# Nanobody substitutions at the interface with a Periweissella PP2C-type phosphatase

The target was a Stp1/IreP family PP2C-type Ser/Thr phosphatase from Periweissella.

Target sequence: MKVAFQSDIGTIRETNQDFVGTFKNQKGYKFAVVADGVGGQAAGDVASTMAVLHLGNQWELTEIASSAEAKTWLMDQVLAENAAILEASQRFRDLQGMATTLVSAMIFEDEVLMANIGDSRGYLLHDGTFRQLTTDHSLVNQLVQEGKIAPEDARLHPDKNVITRWLGVNDEAVLDTSTYATYPGDIILLATDGLTNLVTDAQISVILMSQMTLEEKVEELILKANQAGGRDNITVLLMERGEEVRAQ

Starting nanobody (VHH), numbered sequentially along the chain: DVQLVESGGGLVQPGGSLRLSCVASGFTFSNSFMGWVRQAPGKGLEWVSYIITPIRPFYADSVEGRFAISRDNAKNTLYLQMNRLKPEDTAVYYCAKEYYEYVGGKVVLGIIAGQGTQVTVSS

Backbone model:
Amino acid sequence: MKVAFQSDIGTIRETNQDFVGTFKNQKGYKFAVVADGVGGQAAGDVASTMAVLHLGNQWELTEIASSAEAKTWLMDQVLAENAAILEASQRFRDLQGMATTLVSAMIFEDEVLMANIGDSRGYLLHDGTFRQLTTDHSLVNQLVQEGKIAPEDARLHPDKNVITRWLGVNDEAVLDTSTYATYPGDIILLATDGLTNLVTDAQISVILMSQMTLEEKVEELILKANQAGGRDNITVLLMERGEEVRAQ
Amino acid sequence: DVQLVESGGGLVQPGGSLRLSCVASGFTFSNSFMGWVRQAPGKGLEWVSYIITPIRPFYADSVEGRFAISRDNAKNTLYLQMNRLKPEDTAVYYCAKEYYEYVGGKVVLGIIAGQGTQVTVSS
Repeated sequence: MKVAFQSDIGTIRETNQDFVGTFKNQKGYKFAVVADGVGGQAAGDVASTMAVLHLGNQWELTEIASSAEAKTWLMDQVLAENAAILEASQRFRDLQGMATTLVSAMIFEDEVLMANIGDSRGYLLHDGTFRQLTTDHSLVNQLVQEGKIAPEDARLHPDKNVITRWLGVNDEAVLDTSTYATYPGDIILLATDGLTNLVTDAQISVILMSQMTLEEKVEELILKANQAGGRDNITVLLMERGEEVRAQ
Repeated sequence: DVQLVESGGGLVQPGGSLRLSCVASGFTFSNSFMGWVRQAPGKGLEWVSYIITPIRPFYADSVEGRFAISRDNAKNTLYLQMNRLKPEDTAVYYCAKEYYEYVGGKVVLGIIAGQGTQVTVSS
């Protein structure tokens, strides 16, 4: 599985509170994590960095080899990470109020385990079809699901940026998880809303289907988001499933 | 097993300096979130400083501008440079690593710390 990622401050923000990482466990299974931090001036970058590095470092110690075992492990680890962020926020005044979103992919032979808290997103490009795998934990998505606004009105809603679930806000950390089949040539995208608020799914799909390298696709996505205003931090991670060659 | 061994404490006059060291083993040091906690006589544990690579370090208000945390990943060593020491800085100083344990599906939070090193600031 080939990976490329980049995190960009954008054109407006003074700090980058996103964080991204990739990790491999003792059995060689990859874990990719993207977090969008919030809080005072710099507190959000602590929350996002804690989430990514704590989860990633613990993954590296495991010998987990199935998505079912990984799901249980991840749910427990996210509860522990939520507690760690809360405790740190209470111990240092500069960290008060810090929180983060989380979106992740764990890659197994023929499937991916997707997980999220918040409105950062995971997508799959399979055989020319580009679709979101994660469900946003946002007020507007909740209103759409309750039938109070139309889906086409969500993007322009005054409260489009209100998030309903966070890591680090309270003692609950309700992680959504789902498992999806993957095939050679599939591309997984993890992104913060700095991309997805400014670049449409159709525009993203065209870039992902292009002949560029995976690294060039990441660069182009960030460029498009910055050209469209660059209002927020922009983080993009792509994973491409190629023909797998067994390590000897 | 995780092991943390603090050193560098001692008796110092107000306004003096000390450098604490913590040698770590039994875990991947370079990726670990670590810090210093202290316990003054008759008081509870207080986080003094915390370091998250690549993010800047954080300090309690009472020590900001006077203390500096750093790490040397090649030596698996965490440092605390303490300058302009005050009598209220008198405490046992511990190098600390956070840990999490699952017991019956419930998270138990704690710290792993060494034996500590005494810092005494007095005339």

All structures and binding effects described here were predicted by computation, and none was measured.

## Target helices bearing Asp45, Asn57 and Ala80

The first candidate introduced p.Tyr100Ile into the binder, and the predicted outcome for binding was essentially no change. Tyr100 had rested against the helical target residues Ala80 and Ala84, whereas the smaller isoleucine met Ala80 and His54. The salt bridge between binder Arg56 and target Asp45 also disappeared. One hydrophobic side chain appeared able to stand in for another at position 100, without advantage, and the starting design was retained.

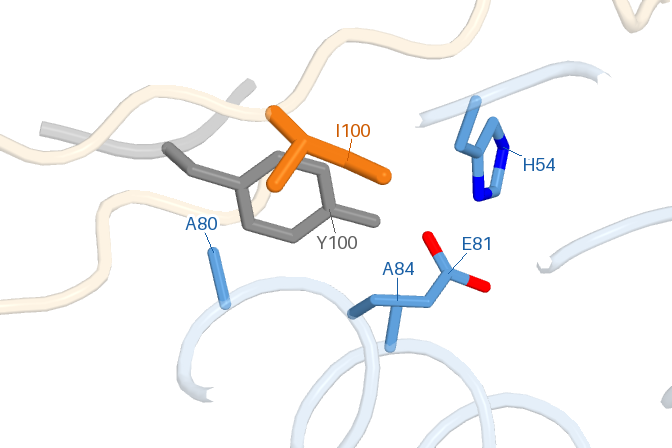
Binder p.Tyr100Ile, with the old side chain in gray, the new one in orange, and target His54, Ala80, Glu81 and Ala84 in blue. Throughout, dashed lines are the polar contacts of just the one model drawn; only those that persist from model to model count as bonds in the text.

For p.Asn31Lys together with p.Tyr102Glu, the predicted binding outlook was positive. Binder Lys31 kept the backbone hydrogen bond to target Asn57 and exchanged the asparagine's additional hydrogen bond and packing there for a salt bridge with target Glu60. Binder Tyr102 had touched target Asp76 and hydrogen-bonded to Gln77, while Glu102 found no stable partner. Elsewhere, binder Tyr100 gained a hydrogen bond to target Glu81, and binder Leu109 lost contact with target Ala83. The new charge pair was a plausible contributor, but neither substitution was examined alone. Both were carried forward in the best design so far.

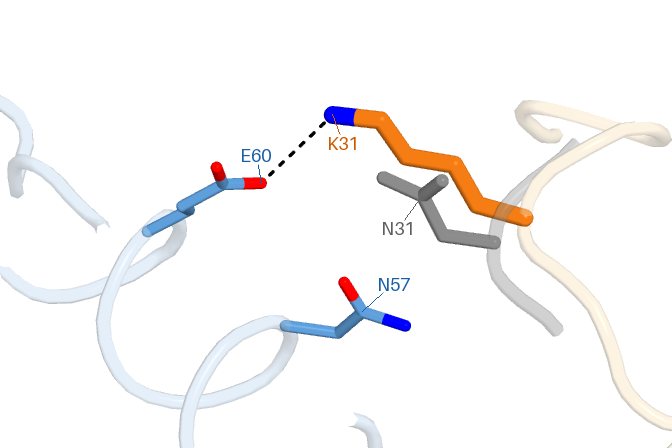
Binder p.Asn31Lys with target Asn57 and Glu60.

In short, p.Arg56Tyr was expected to bind far worse than the best design so far. Binder Arg56 had formed a salt bridge with target Asp45, whereas the uncharged tyrosine lay against target Ala42 in a loop. An added contact between binder Ile52 and target Thr49 did not compensate. A flexible, positive side chain probably suited this acidic neighborhood better than a rigid ring. The salt bridge alone was an incomplete explanation, however, since the first candidate had lost it without evident cost. Arg56 was kept.

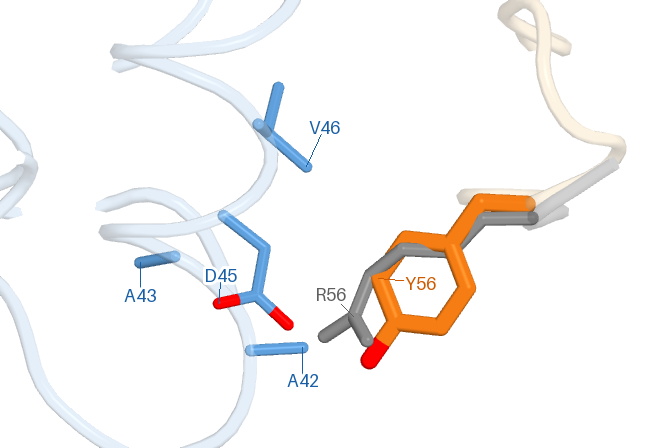
Binder p.Arg56Tyr with target Ala42, Ala43, Asp45 and Val46.

The substitution p.Tyr100Trp was made in the binder, and the computed outcome for binding was an improvement. In the best design so far, Tyr100 lay against target His54, Gln58 and Ala80 and hydrogen-bonded to Glu81. Tryptophan retained those packing partners but gave up the hydrogen bond. Its broader ring may have covered this helical surface more fully than either tyrosine or isoleucine could. This candidate became the best design so far.

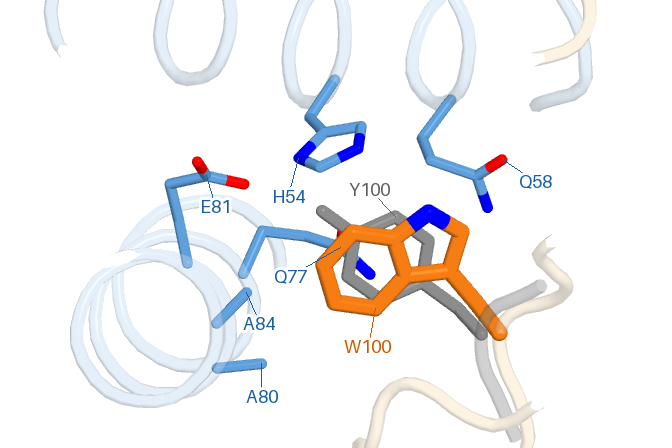
Binder p.Tyr100Trp with target His54, Gln58, Gln77, Ala80, Glu81 and Ala84.

## Target Phe19, Met50 and the interface margin

The modelled binding outlook for p.Pro54Glu was neutral. Binder Pro54 had sat against Phe19 on a target strand, and glutamate made no lasting contact in its place. Meanwhile, binder Ile52 reached target Val46, and binder Arg56 regained the salt bridge to target Asp45, which was absent from the best design so far. Either these gains offset the loss or the proline contact contributed little. The substitution was not adopted.

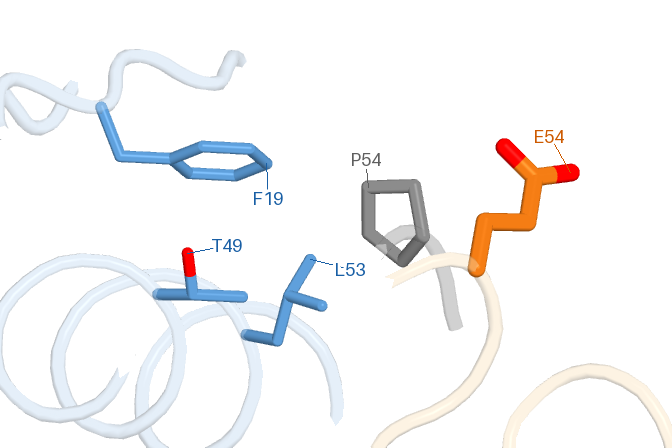
Binder p.Pro54Glu with target Phe19, Thr49 and Leu53.

For p.Pro54Asp, the prediction in brief was little or no change in binding. The shorter acidic side chain likewise gave up target Phe19 without finding another partner, while binder Arg56 settled against target Ala42 and hydrogen-bonded to its backbone. Together, the acidic variants suggested that the Phe19 contact was dispensable. Pro54 remained.

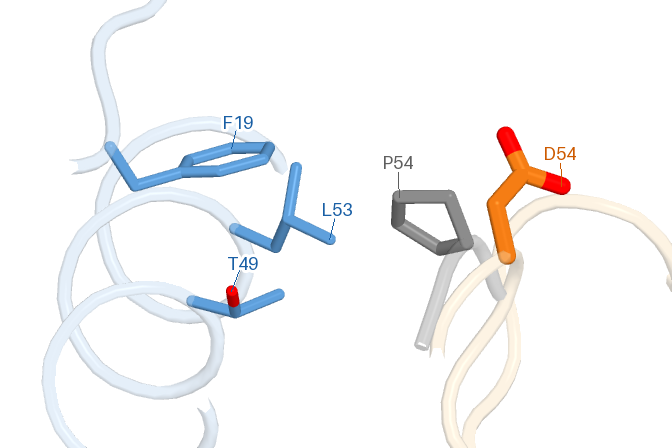
Binder p.Pro54Asp with target Phe19, Thr49 and Leu53.

The next candidate carried p.Lys106Arg, and predicted binding stayed about the same. Neither lysine nor arginine at this binder position engaged the target consistently, although the salt bridge between binder Arg56 and target Asp45 reappeared. A neutral result was consistent with conserving charge at a site outside the contact surface. Lys106 was retained.

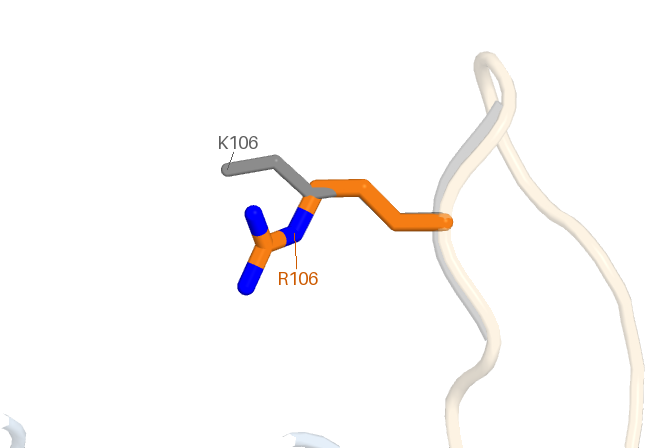
Binder p.Lys106Arg, with no target residue near enough to be drawn.

With p.Ile52Ala, the computed binding outlook was neutral. Binder Ile52 had touched target Met50, whereas the short alanine made no persistent contact, and binder Pro54 gained a contact with target Thr49. The tolerance of so small a replacement implied that the isoleucine carried little of the interface. The best design so far was unchanged.

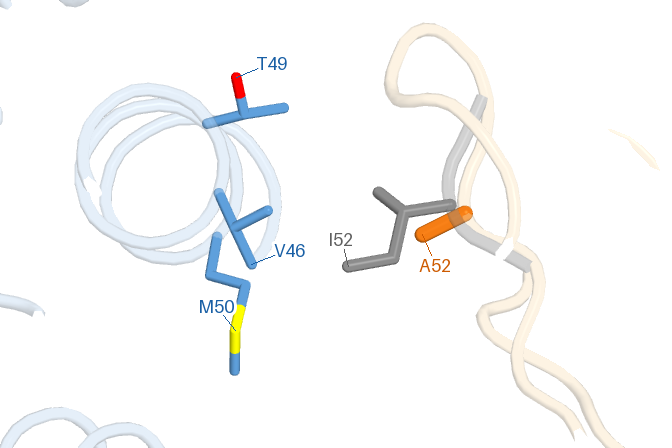
Binder p.Ile52Ala with target Val46, Thr49 and Met50.

## The target patch of Val46, Phe92 and Leu95

Put briefly, p.Phe58Leu was predicted to bind better. Both phenylalanine and leucine at binder position 58 nestled against target Val46, Phe92 and Leu95, so the identity of the partners did not explain the gain. A smaller, branched aliphatic side chain may have fitted this hydrophobic patch more comfortably than a flat ring. Leu58 was carried forward in the new best design so far.

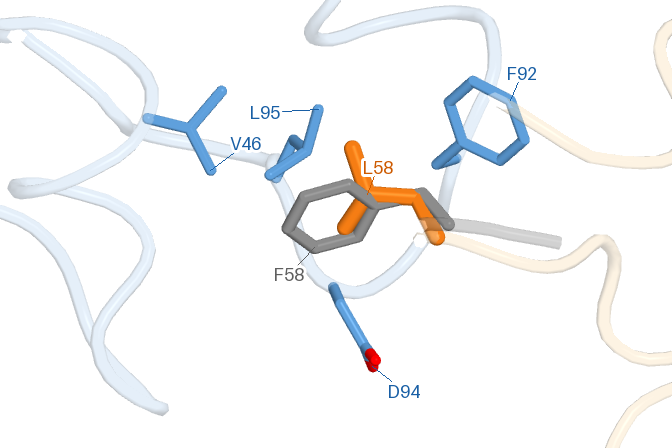
Binder p.Phe58Leu with target Val46, Phe92, Asp94 and Leu95.

The same position then received p.Leu58Tyr, and the modelled outcome for binding was a decline. Tyrosine kept target Val46, Phe92 and Leu95 and also reached Asp94, while binder Ile55 lost contact with target Thr49. Both aromatic residues thus ranked below leucine, suggesting that shape mattered more here than reach. Bringing a polar hydroxyl to a mainly nonpolar patch may have added a cost. Leu58 was kept.

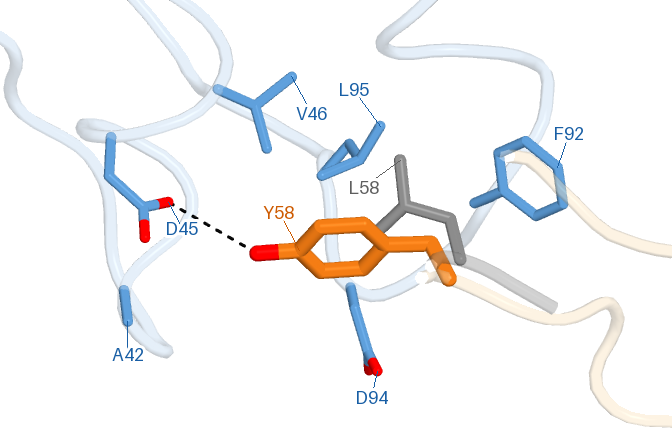
Binder p.Leu58Tyr with target Ala42, Asp45, Val46, Phe92, Asp94 and Leu95.

## Target Phe19 and the helices bearing Met50 and Ala84

The expected effect of p.Pro54Ile on binding was neutral. Like the binder's proline, isoleucine leaned against target Phe19. Preserving this contact with a larger hydrophobic residue fared about as well as losing it with an acidic one, which pointed to a permissive position. Pro54 again stayed.

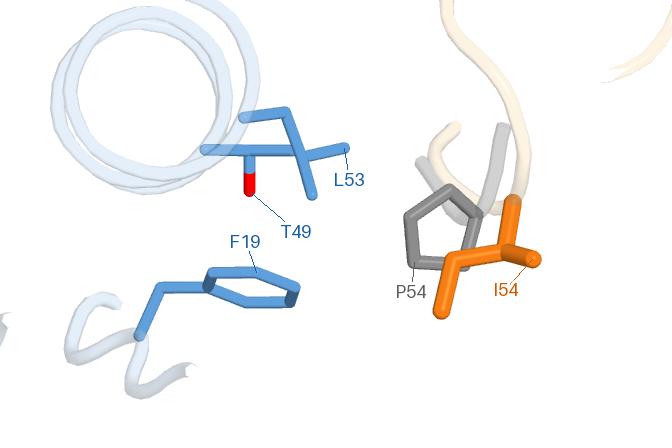
Binder p.Pro54Ile with target Phe19, Thr49 and Leu53.

For p.Phe33Ser, the prediction amounted to much worse binding. The ring of binder Phe33 had lain across target Met50, Leu53 and His54, whereas serine only grazed His54. New contacts from binder Ile52 to target Thr49 and Leu53, and from binder Trp100 to target Glu81, did not make up the difference. The small polar side chain presumably left a largely hydrophobic stretch of helix uncovered. Phe33 was retained.

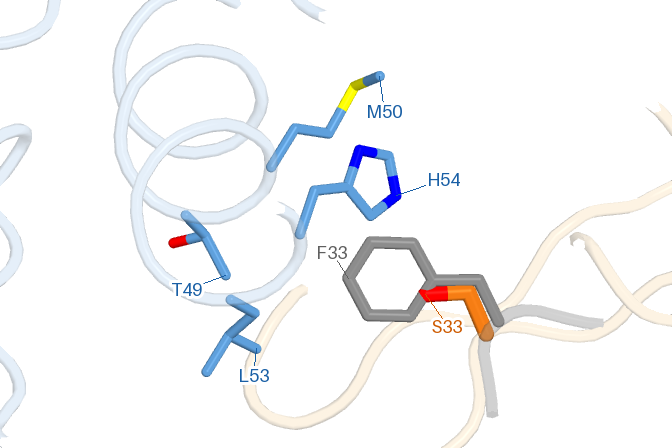
Binder p.Phe33Ser with target Thr49, Met50, Leu53 and His54.

Another candidate introduced p.Phe33Tyr, and the computed outcome for binding was a large decline. Tyrosine preserved the contacts with target Leu53 and His54 but lost Met50. Its hydroxyl may have displaced the ring or been costly to bury. Taken with the serine result, this suggested that the site needed a side chain both bulky and nonpolar, and that aromatic character alone was insufficient. The substitution was not carried forward.

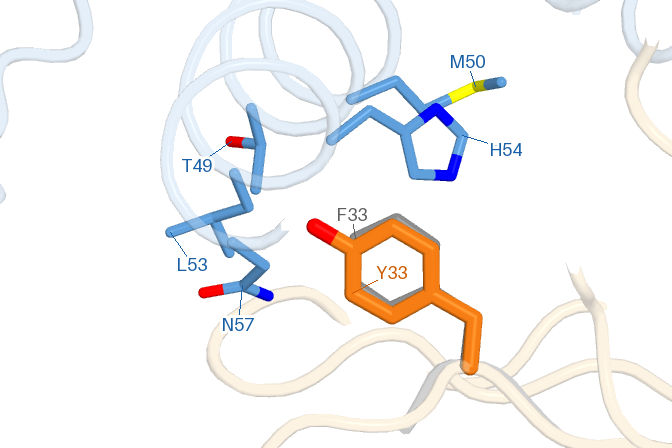
Binder p.Phe33Tyr with target Thr49, Met50, Leu53, His54 and Asn57.

The predicted binding outlook for p.Leu109His was neutral. Histidine touched target Ala84 as the binder's leucine had, and binder Val107 gained a contact with target Asp76. The alanine's small methyl group apparently accommodated either an aliphatic neighbor or a more polar ring. Leu109 was kept.

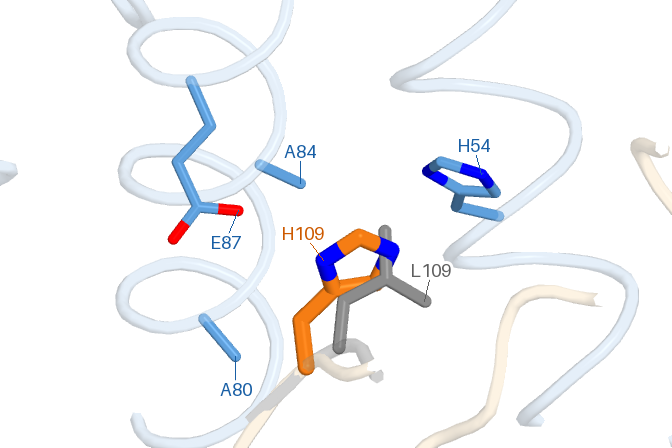
Binder p.Leu109His with target His54, Ala80, Ala84 and Glu87.

## The interface as a whole

The best design overall combined p.Asn31Lys, p.Phe58Leu, p.Tyr100Trp and p.Tyr102Glu. It was predicted to bind far better than the starting nanobody, and its interface was modelled with confidence.

Final sequence: DVQLVESGGGLVQPGGSLRLSCVASGFTFSKSFMGWVRQAPGKGLEWVSYIITPIRPLYADSVEGRFAISRDNAKNTLYLQMNRLKPEDTAVYYCAKEYWEEVGGKVVLGIIAGQGTQVTVSS

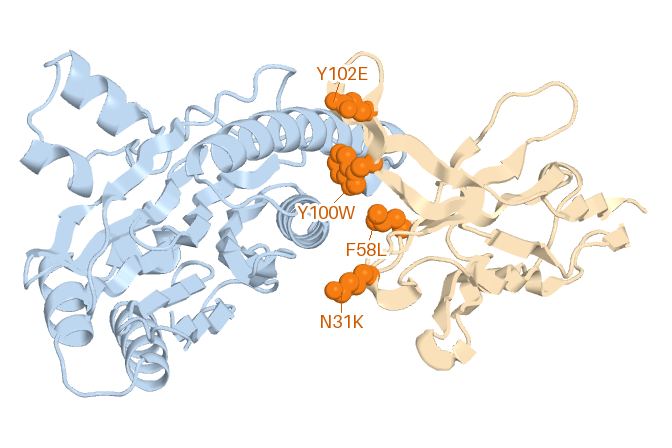
The whole final complex, with the target in pale blue, the binder in pale orange, and side chains that differ from the start as orange spheres.

The predictions favored a binder with well-fitted hydrophobic side chains: phenylalanine at position 33 against target Met50, Leu53 and His54; leucine at 58 against target Val46, Phe92 and Leu95; and tryptophan at 100 against target His54, Gln58 and Ala80. They also strongly preferred arginine to tyrosine at binder position 56, near target Asp45, although its partner varied and in the final model was the backbone of target Gln41. Binder Lys31, paired with target Glu60, was favored jointly with binder Glu102, and their separate contributions remained unknown.

Other modelled contacts came from positions that were never varied. Binder Trp47 and Tyr50 met target Phe92, binder Ile55 lay against target Asp45, Val46 and Thr49, and binder Asp61 formed a salt bridge with target Arg93. Binder positions 52, 54, 106 and 109 tolerated the replacements examined but gained nothing evident from them. The choices to avoid, according to the predictions, were an aromatic ring in place of Leu58 and, above all, tyrosine in place of Arg56 or a small or hydroxyl-bearing side chain in place of Phe33.